Designing a minibinder against a sigma-70 region 2 domain protein from Sinomicrobium

The site on this target, an RNA polymerase sigma-70 region 2 domain-containing protein from Sinomicrobium, poses a problem of mixed chemistry. Its helices present aromatic and aliphatic side chains among charged ones, so a binder has to cover greasy surface without stranding a charge away from water or a partner. All structures here are models, and every verdict on binding is a prediction drawn from them rather than a measurement.

The target sequence is: MENPEEQTVTVNTLQSLKEGDLYAREIVCRQYETRVRLYIFSLVKSKRITDEIVREICTKVWEQRKDIRPESFDSYVLALCKDITYRKLVQIFREPTSREQLWKDIIALRR

The 67-residue starting binder is: QKTYHFKTREEAFEKLLELLEEIKKKGNFEGAVFEPVSDDEIKVRLYYEDEDGEEQEVIVFVYEDDQ

The two are predicted to dock like this:
Amino acid sequence: MENPEEQTVTVNTLQSLKEGDLYAREIVCRQYETRVRLYIFSLVKSKRITDEIVREICTKVWEQRKDIRPESFDSYVLALCKDITYRKLVQIFREPTSREQLWKDIIALRR
Amino acid sequence: QKTYHFKTREEAFEKLLELLEEIKKKGNFEGAVFEPVSDDEIKVRLYYEDEDGEEQEVIVFVYEDDQ
């Protein structure tokens, strides 16, 4: 979330999202998805896990849309990134199949 | 900063779970970085803000069990 002033999501678009506008949902998700994806991948280094986390973030934004405050939306998204990443890592570390897949993803980075 | 090594991958992941739970109870999770060290080893760095607001990190090395 290193460029909060980058413009493809405006206050008007966020207001439309709060009101349940599905076109605004698509705009916000597409634009924040790119920035969030880069941020999450820089941390977890797994495309698969990053894709899962990004989808969960977009879903949570939609679910909580009525509580959006445009002036603090970037901070809200950063907090979601941290919370959802935490919960995903707990899930992965508990499940042997998931930790095996994470292992394979990370080891593949050596190539 | 604290660093952990274990003989088994299972023990390492169990420690990682324990650390994540402690971070949730007493601090704020900030992120994790995964780095391959060899064909049989990854380094996991967890970083977090502790209950005093200070940035901290902990490192767990995860080895392949058949080593």

The binder meets the target with its first helix and several strands. Each candidate is made from the parent sequence, meaning the best design so far, and is compared with it. Substitutions are always in the binder.

Following F13->L and E35->Q, predicted affinity for the target falls sharply relative to the parent sequence. Binder F13, in the first helix, lies against target F93 and R99, and leucine still reaches both. Strand residue E35 only grazes target I106, and glutamine makes no lasting contact. Binder F29 and P36 also lose some packing. A plausible cause is that leucine lacks the broad, flat face that suits a neighbouring ring and arginine, though the paired substitution leaves this unproven.

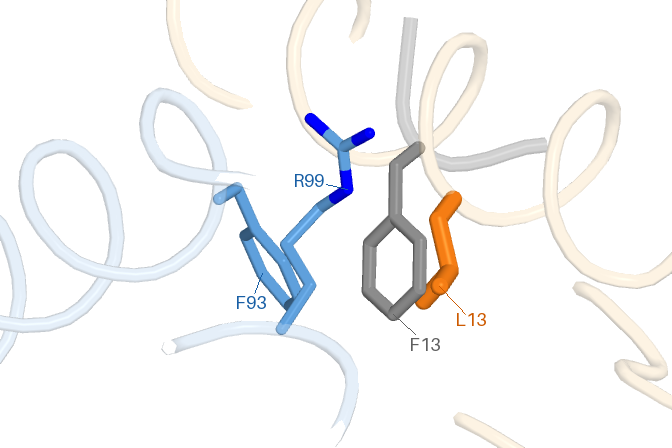
F13->L beside target F93 and R99, with the old side chain in gray, the new one in orange and the target's residues in blue. In every panel, a dashed line is a polar contact in that particular model; only those that persist from model to model count as bonds in the text.

With K24->L, the modelled complex seems just as tightly bound. Binder K24, in the same helix, forms a salt bridge with target D83 and rests against target Y86. Leucine keeps the ring contact and gives up the charge pair. That bridge appears dispensable, although a new one between binder E10 and target R99 may compensate.

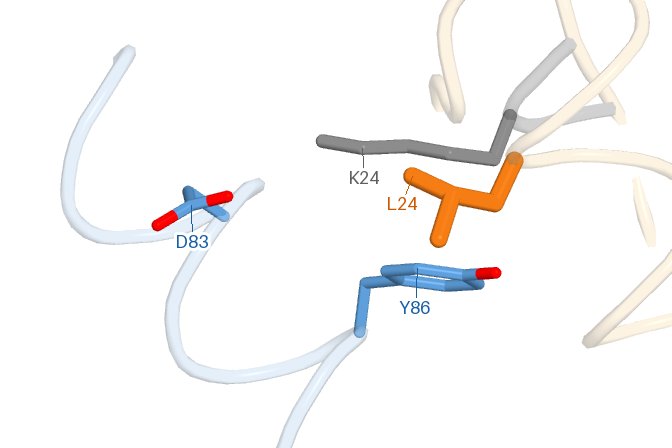
K24->L with target D83 and Y86.

Next to the parent sequence, the variant carrying L17->Q and F34->L is predicted to bind about equally well. In the helix, glutamine loses leucine's contact with target V90, stays against F93 and R94, and hydrogen-bonds to the F93 backbone. On the second strand, leucine retains target L102 and I106 but lets go of V44, L89 and F93, while its backbone bonds to that of target L43. The new hydrogen bonds may offset the lost packing.

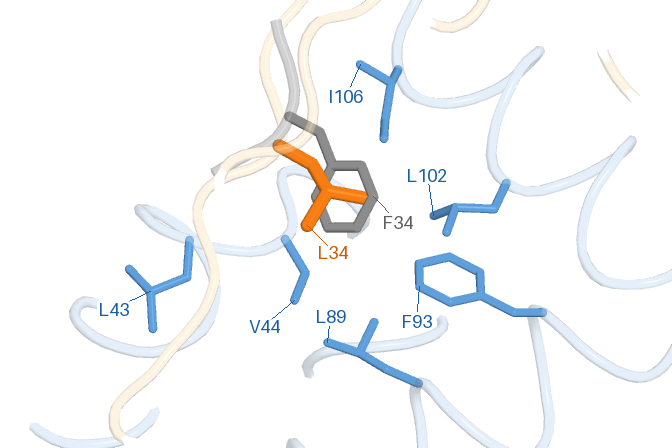
F34->L among target L43, V44, L89, F93, L102 and I106.

Computed affinity is maintained after E30->Q. This second-strand glutamate forms a salt bridge with target K82, and glutamine replaces it with a hydrogen bond. A neutral polar partner seems to serve the lysine as well as a charged one.

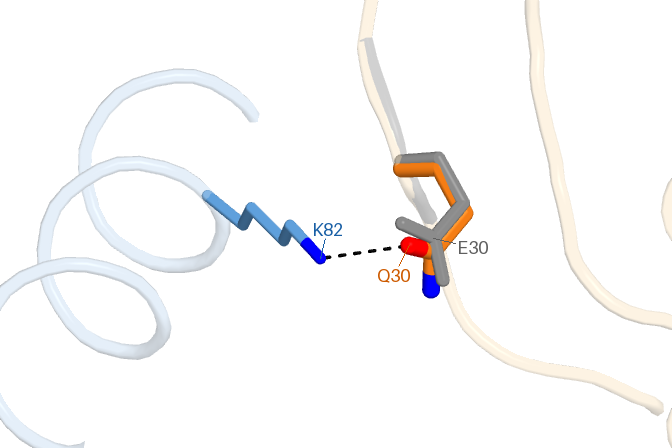
E30->Q next to target K82.

With F13->L and K24->R, the modelled complex seems far more loosely bound. Leucine again touches target F93 and R99. Arginine stays against target Y86, but loses the bridge to D83 and brings its positive charge close to target R87. Repulsion may contribute, yet both candidates containing F13->L fare badly, which points suspicion at the missing ring.

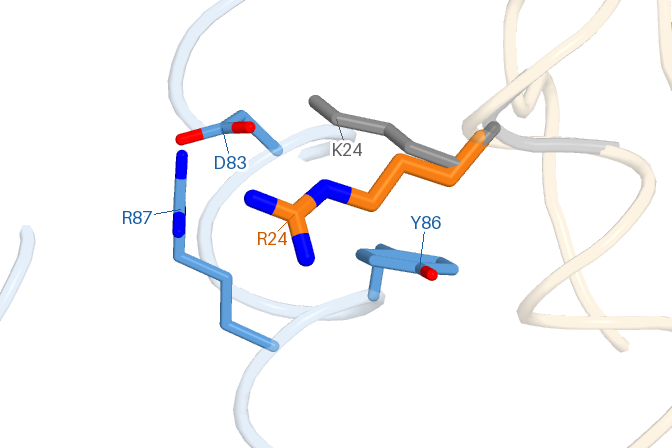
K24->R near target D83, Y86 and R87.

The variant with F13->K and P36->I is expected to bind far worse than the parent sequence. The model cannot place this binder reliably, so its new contacts are unknown. In the parent, binder F13 adjoins target F93 and R99, and strand residue P36 sits against target I106, L109 and R110. Lysine would put a positive charge beside R99, while isoleucine changes both bulk and backbone freedom. Either could be responsible.

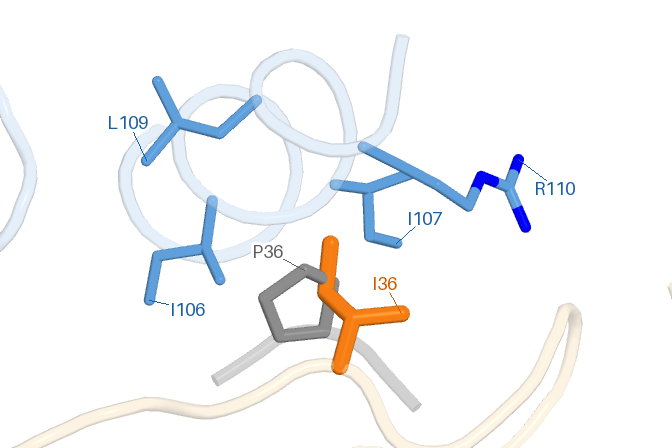
P36->I with target I106, I107, L109 and R110.

Predicted affinity drops steeply following L20->K and Y63->F, again without a trustworthy bound arrangement. In the parent sequence, helix residue L20 nestles among target Y86, L89, V90 and F93, with a backbone hydrogen bond to Y86. Binder Y63, on the fourth strand, merely brushes target W103. Burying a charge in that apolar patch is a likelier cause than removing a peripheral hydroxyl, though the two are not separated.

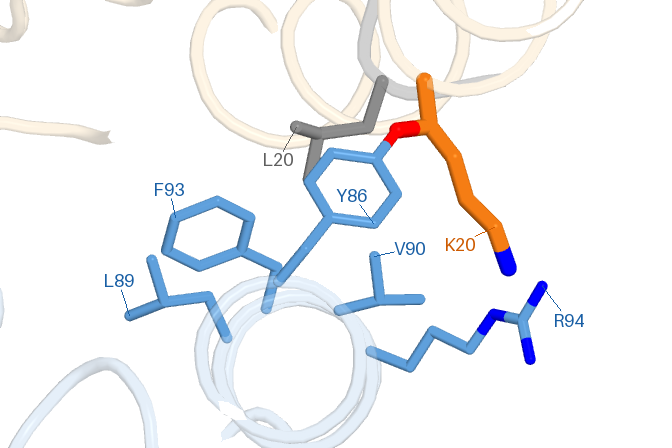
L20->K among target Y86, L89, V90, F93 and R94.

With F13->Q and L16->Y, the computed complex seems more loosely bound. Glutamine keeps target F93 and R99 as neighbours, reaches W103, and hydrogen-bonds to R99 and E100. Tyrosine, a helical turn away, meets target F93 as leucine does. Binder E14 and E21 gain salt bridges, while L17, F34 and P36 shed some packing. The added polar contacts may be a poor exchange for the ring at position 13, or the larger tyrosine may disturb the fit.

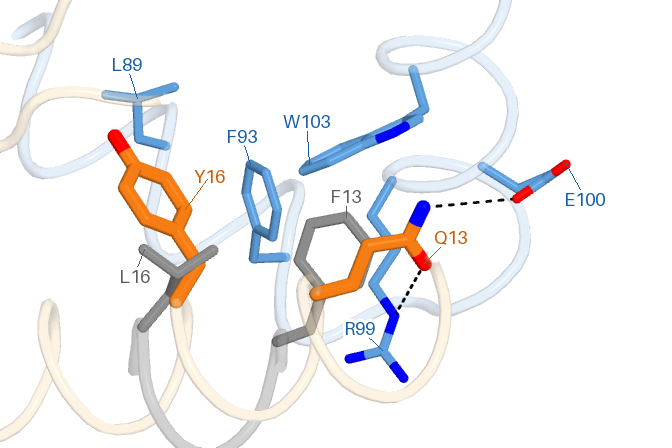
F13->Q and L16->Y with target L89, F93, R99, E100 and W103.

Against the parent sequence, the P36->S and D39->Q variant is predicted to bind about as well. Serine stays with target I106 and R110 and exchanges L109 for I107. In the following loop, binder D39 pairs with target R110, whereas glutamine only skims R110 and I107. Neither the proline nor this salt bridge looks essential.

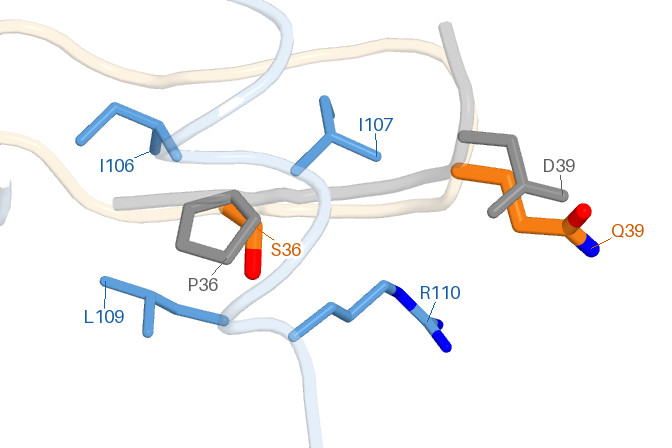
P36->S and D39->Q beside target I106, I107, L109 and R110.

Modelled affinity holds steady following F13->W and I42->L. Tryptophan preserves the contacts with target F93 and R99 and adds a hydrogen bond to E100. On the third strand, leucine keeps target W103 and I106 but loses I107, which binder P36 now touches. This is the one replacement of F13 that remains aromatic and the one that is tolerated, supporting the inference that a ring matters there.

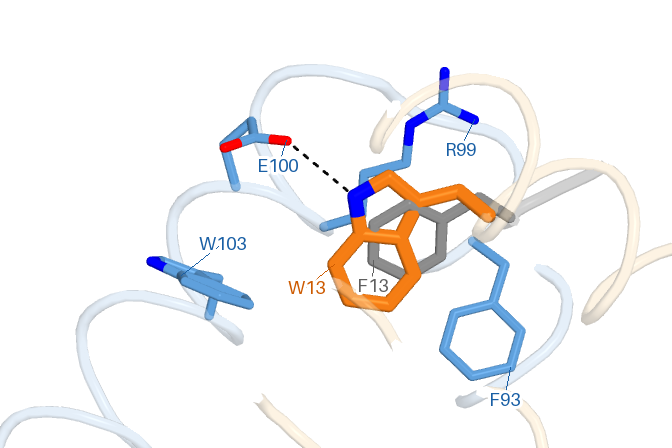
F13->W with target F93, R99, E100 and W103.

With D39->N, the predicted complex seems as tightly bound as before. Asparagine has nearly the shape of aspartate without its charge, and the loop's salt bridge to target R110 gives way to faint contact with R110 and I107. Made alone, this substitution is firmer evidence that the bridge adds little, perhaps because water competes for both charges.

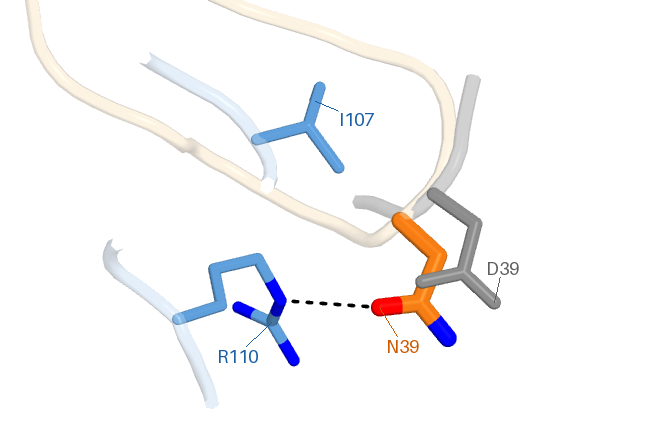
D39->N near target I107 and R110.

Next to the parent sequence, the variant with E14->D and E41->V is predicted to bind better. Helix residue E14 has no persistent target contact, but the shorter aspartate forms a salt bridge with target R99. On the third strand, valine barely reaches target W103 and I107, like the glutamate it replaces. Binder E10 also engages R99, through a salt bridge and a backbone hydrogen bond, and binder E21 pairs with target R94.

The acids may be better placed around these arginines, but the E10 and E21 bridges also occur in candidates that fare worse. Valine, which favors strands, could instead be steadying the binder. Neither substitution can take sole credit, and both are carried into the new parent sequence.

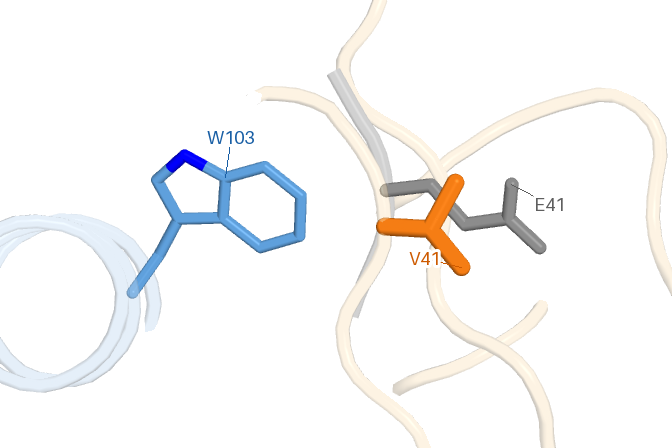
E41->V beside target W103.

Expected affinity is essentially unchanged following R9->K. Both side chains, on the binder's first helix, form a salt bridge with target E100 and lie along target W103. Binder E10 loses its backbone hydrogen bond to target R99 at no evident cost. A long, positive side chain of either kind appears to fit.

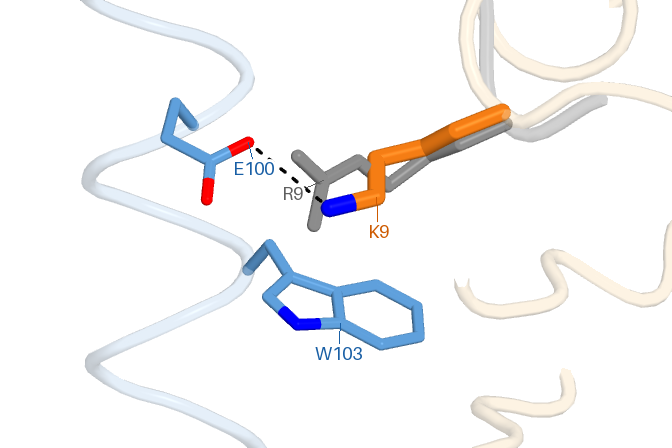
R9->K with target E100 and W103.

With Y63->H, the modelled complex seems no tighter and no looser. Tyrosine and histidine each make only glancing contact with target W103. This tolerance fits a peripheral position, and adds to the suspicion that L20->K causes the earlier loss seen alongside Y63->F.

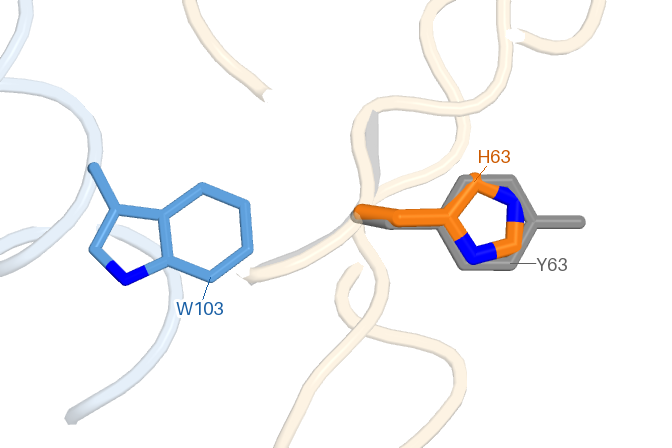
Y63->H next to target W103.

Compared with the parent sequence, the G31->F variant binds better in the prediction. Glycine, on the second strand, has no side chain and hardly meets target L43, while phenylalanine settles against it. Binder F34 gains a backbone hydrogen bond to target K45, and binder E30 loses its bridge to target K82. The ring probably covers apolar surface that glycine leaves open, and may also stiffen the strand. This substitution joins the parent sequence.

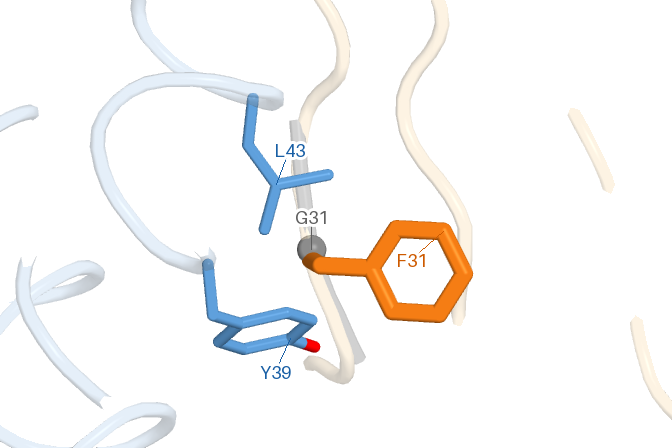
G31->F beside target Y39 and L43.

Following E30->D, computed affinity stays about level with that of the parent sequence. Binder E30 now only grazes target K82, and aspartate restores the salt bridge. As with E30->Q, the way this position meets the lysine seems to matter little, and the substitution is not kept.

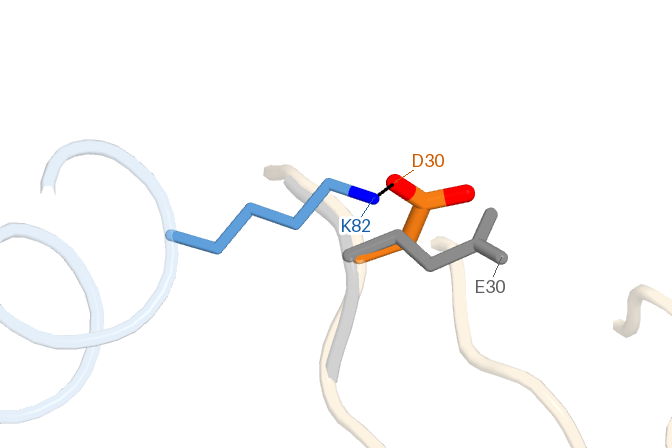
E30->D with target K82.

The best design overall carries E14->D, E41->V and G31->F. It is predicted to bind better than the starting binder, and its interface is modelled with confidence.

Its sequence is: QKTYHFKTREEAFDKLLELLEEIKKKGNFEFAVFEPVSDDVIKVRLYYEDEDGEEQEVIVFVYEDDQ

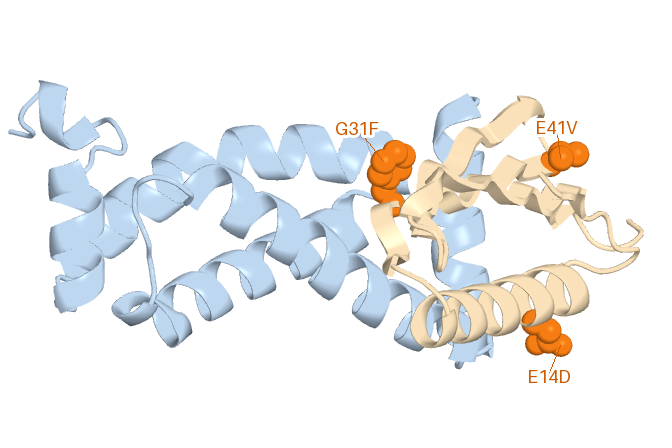
The whole final complex, with the target in pale blue, the binder in pale orange and the side chains that differ from the start as orange spheres.

For this target, the predictions favor a binder that covers the apolar surface broadly. Binder position 13 appears to need an aromatic side chain, phenylalanine or tryptophan, against target F93 and R99. Position 20 is best left apolar among target Y86, L89, V90 and F93, with binder L16 and L17 alongside. On the strands, phenylalanine at position 31 against target L43 is the only gain traceable to a single substitution. Binder F34 and I42 extend the cover toward target W103 and I106, and each tolerates leucine in the combination tried.

Around that core, the favored design has acidic residues at binder positions 10 and 14 facing target R99 and at 21 facing target R94, together with valine at 41, though their separate contributions are unresolved. Salt bridges to target K82, D83 and R110 appear optional. The predictions argue against a non-aromatic side chain at position 13 and a buried charge at position 20 and, more tentatively, against bringing a positive charge close to target R87.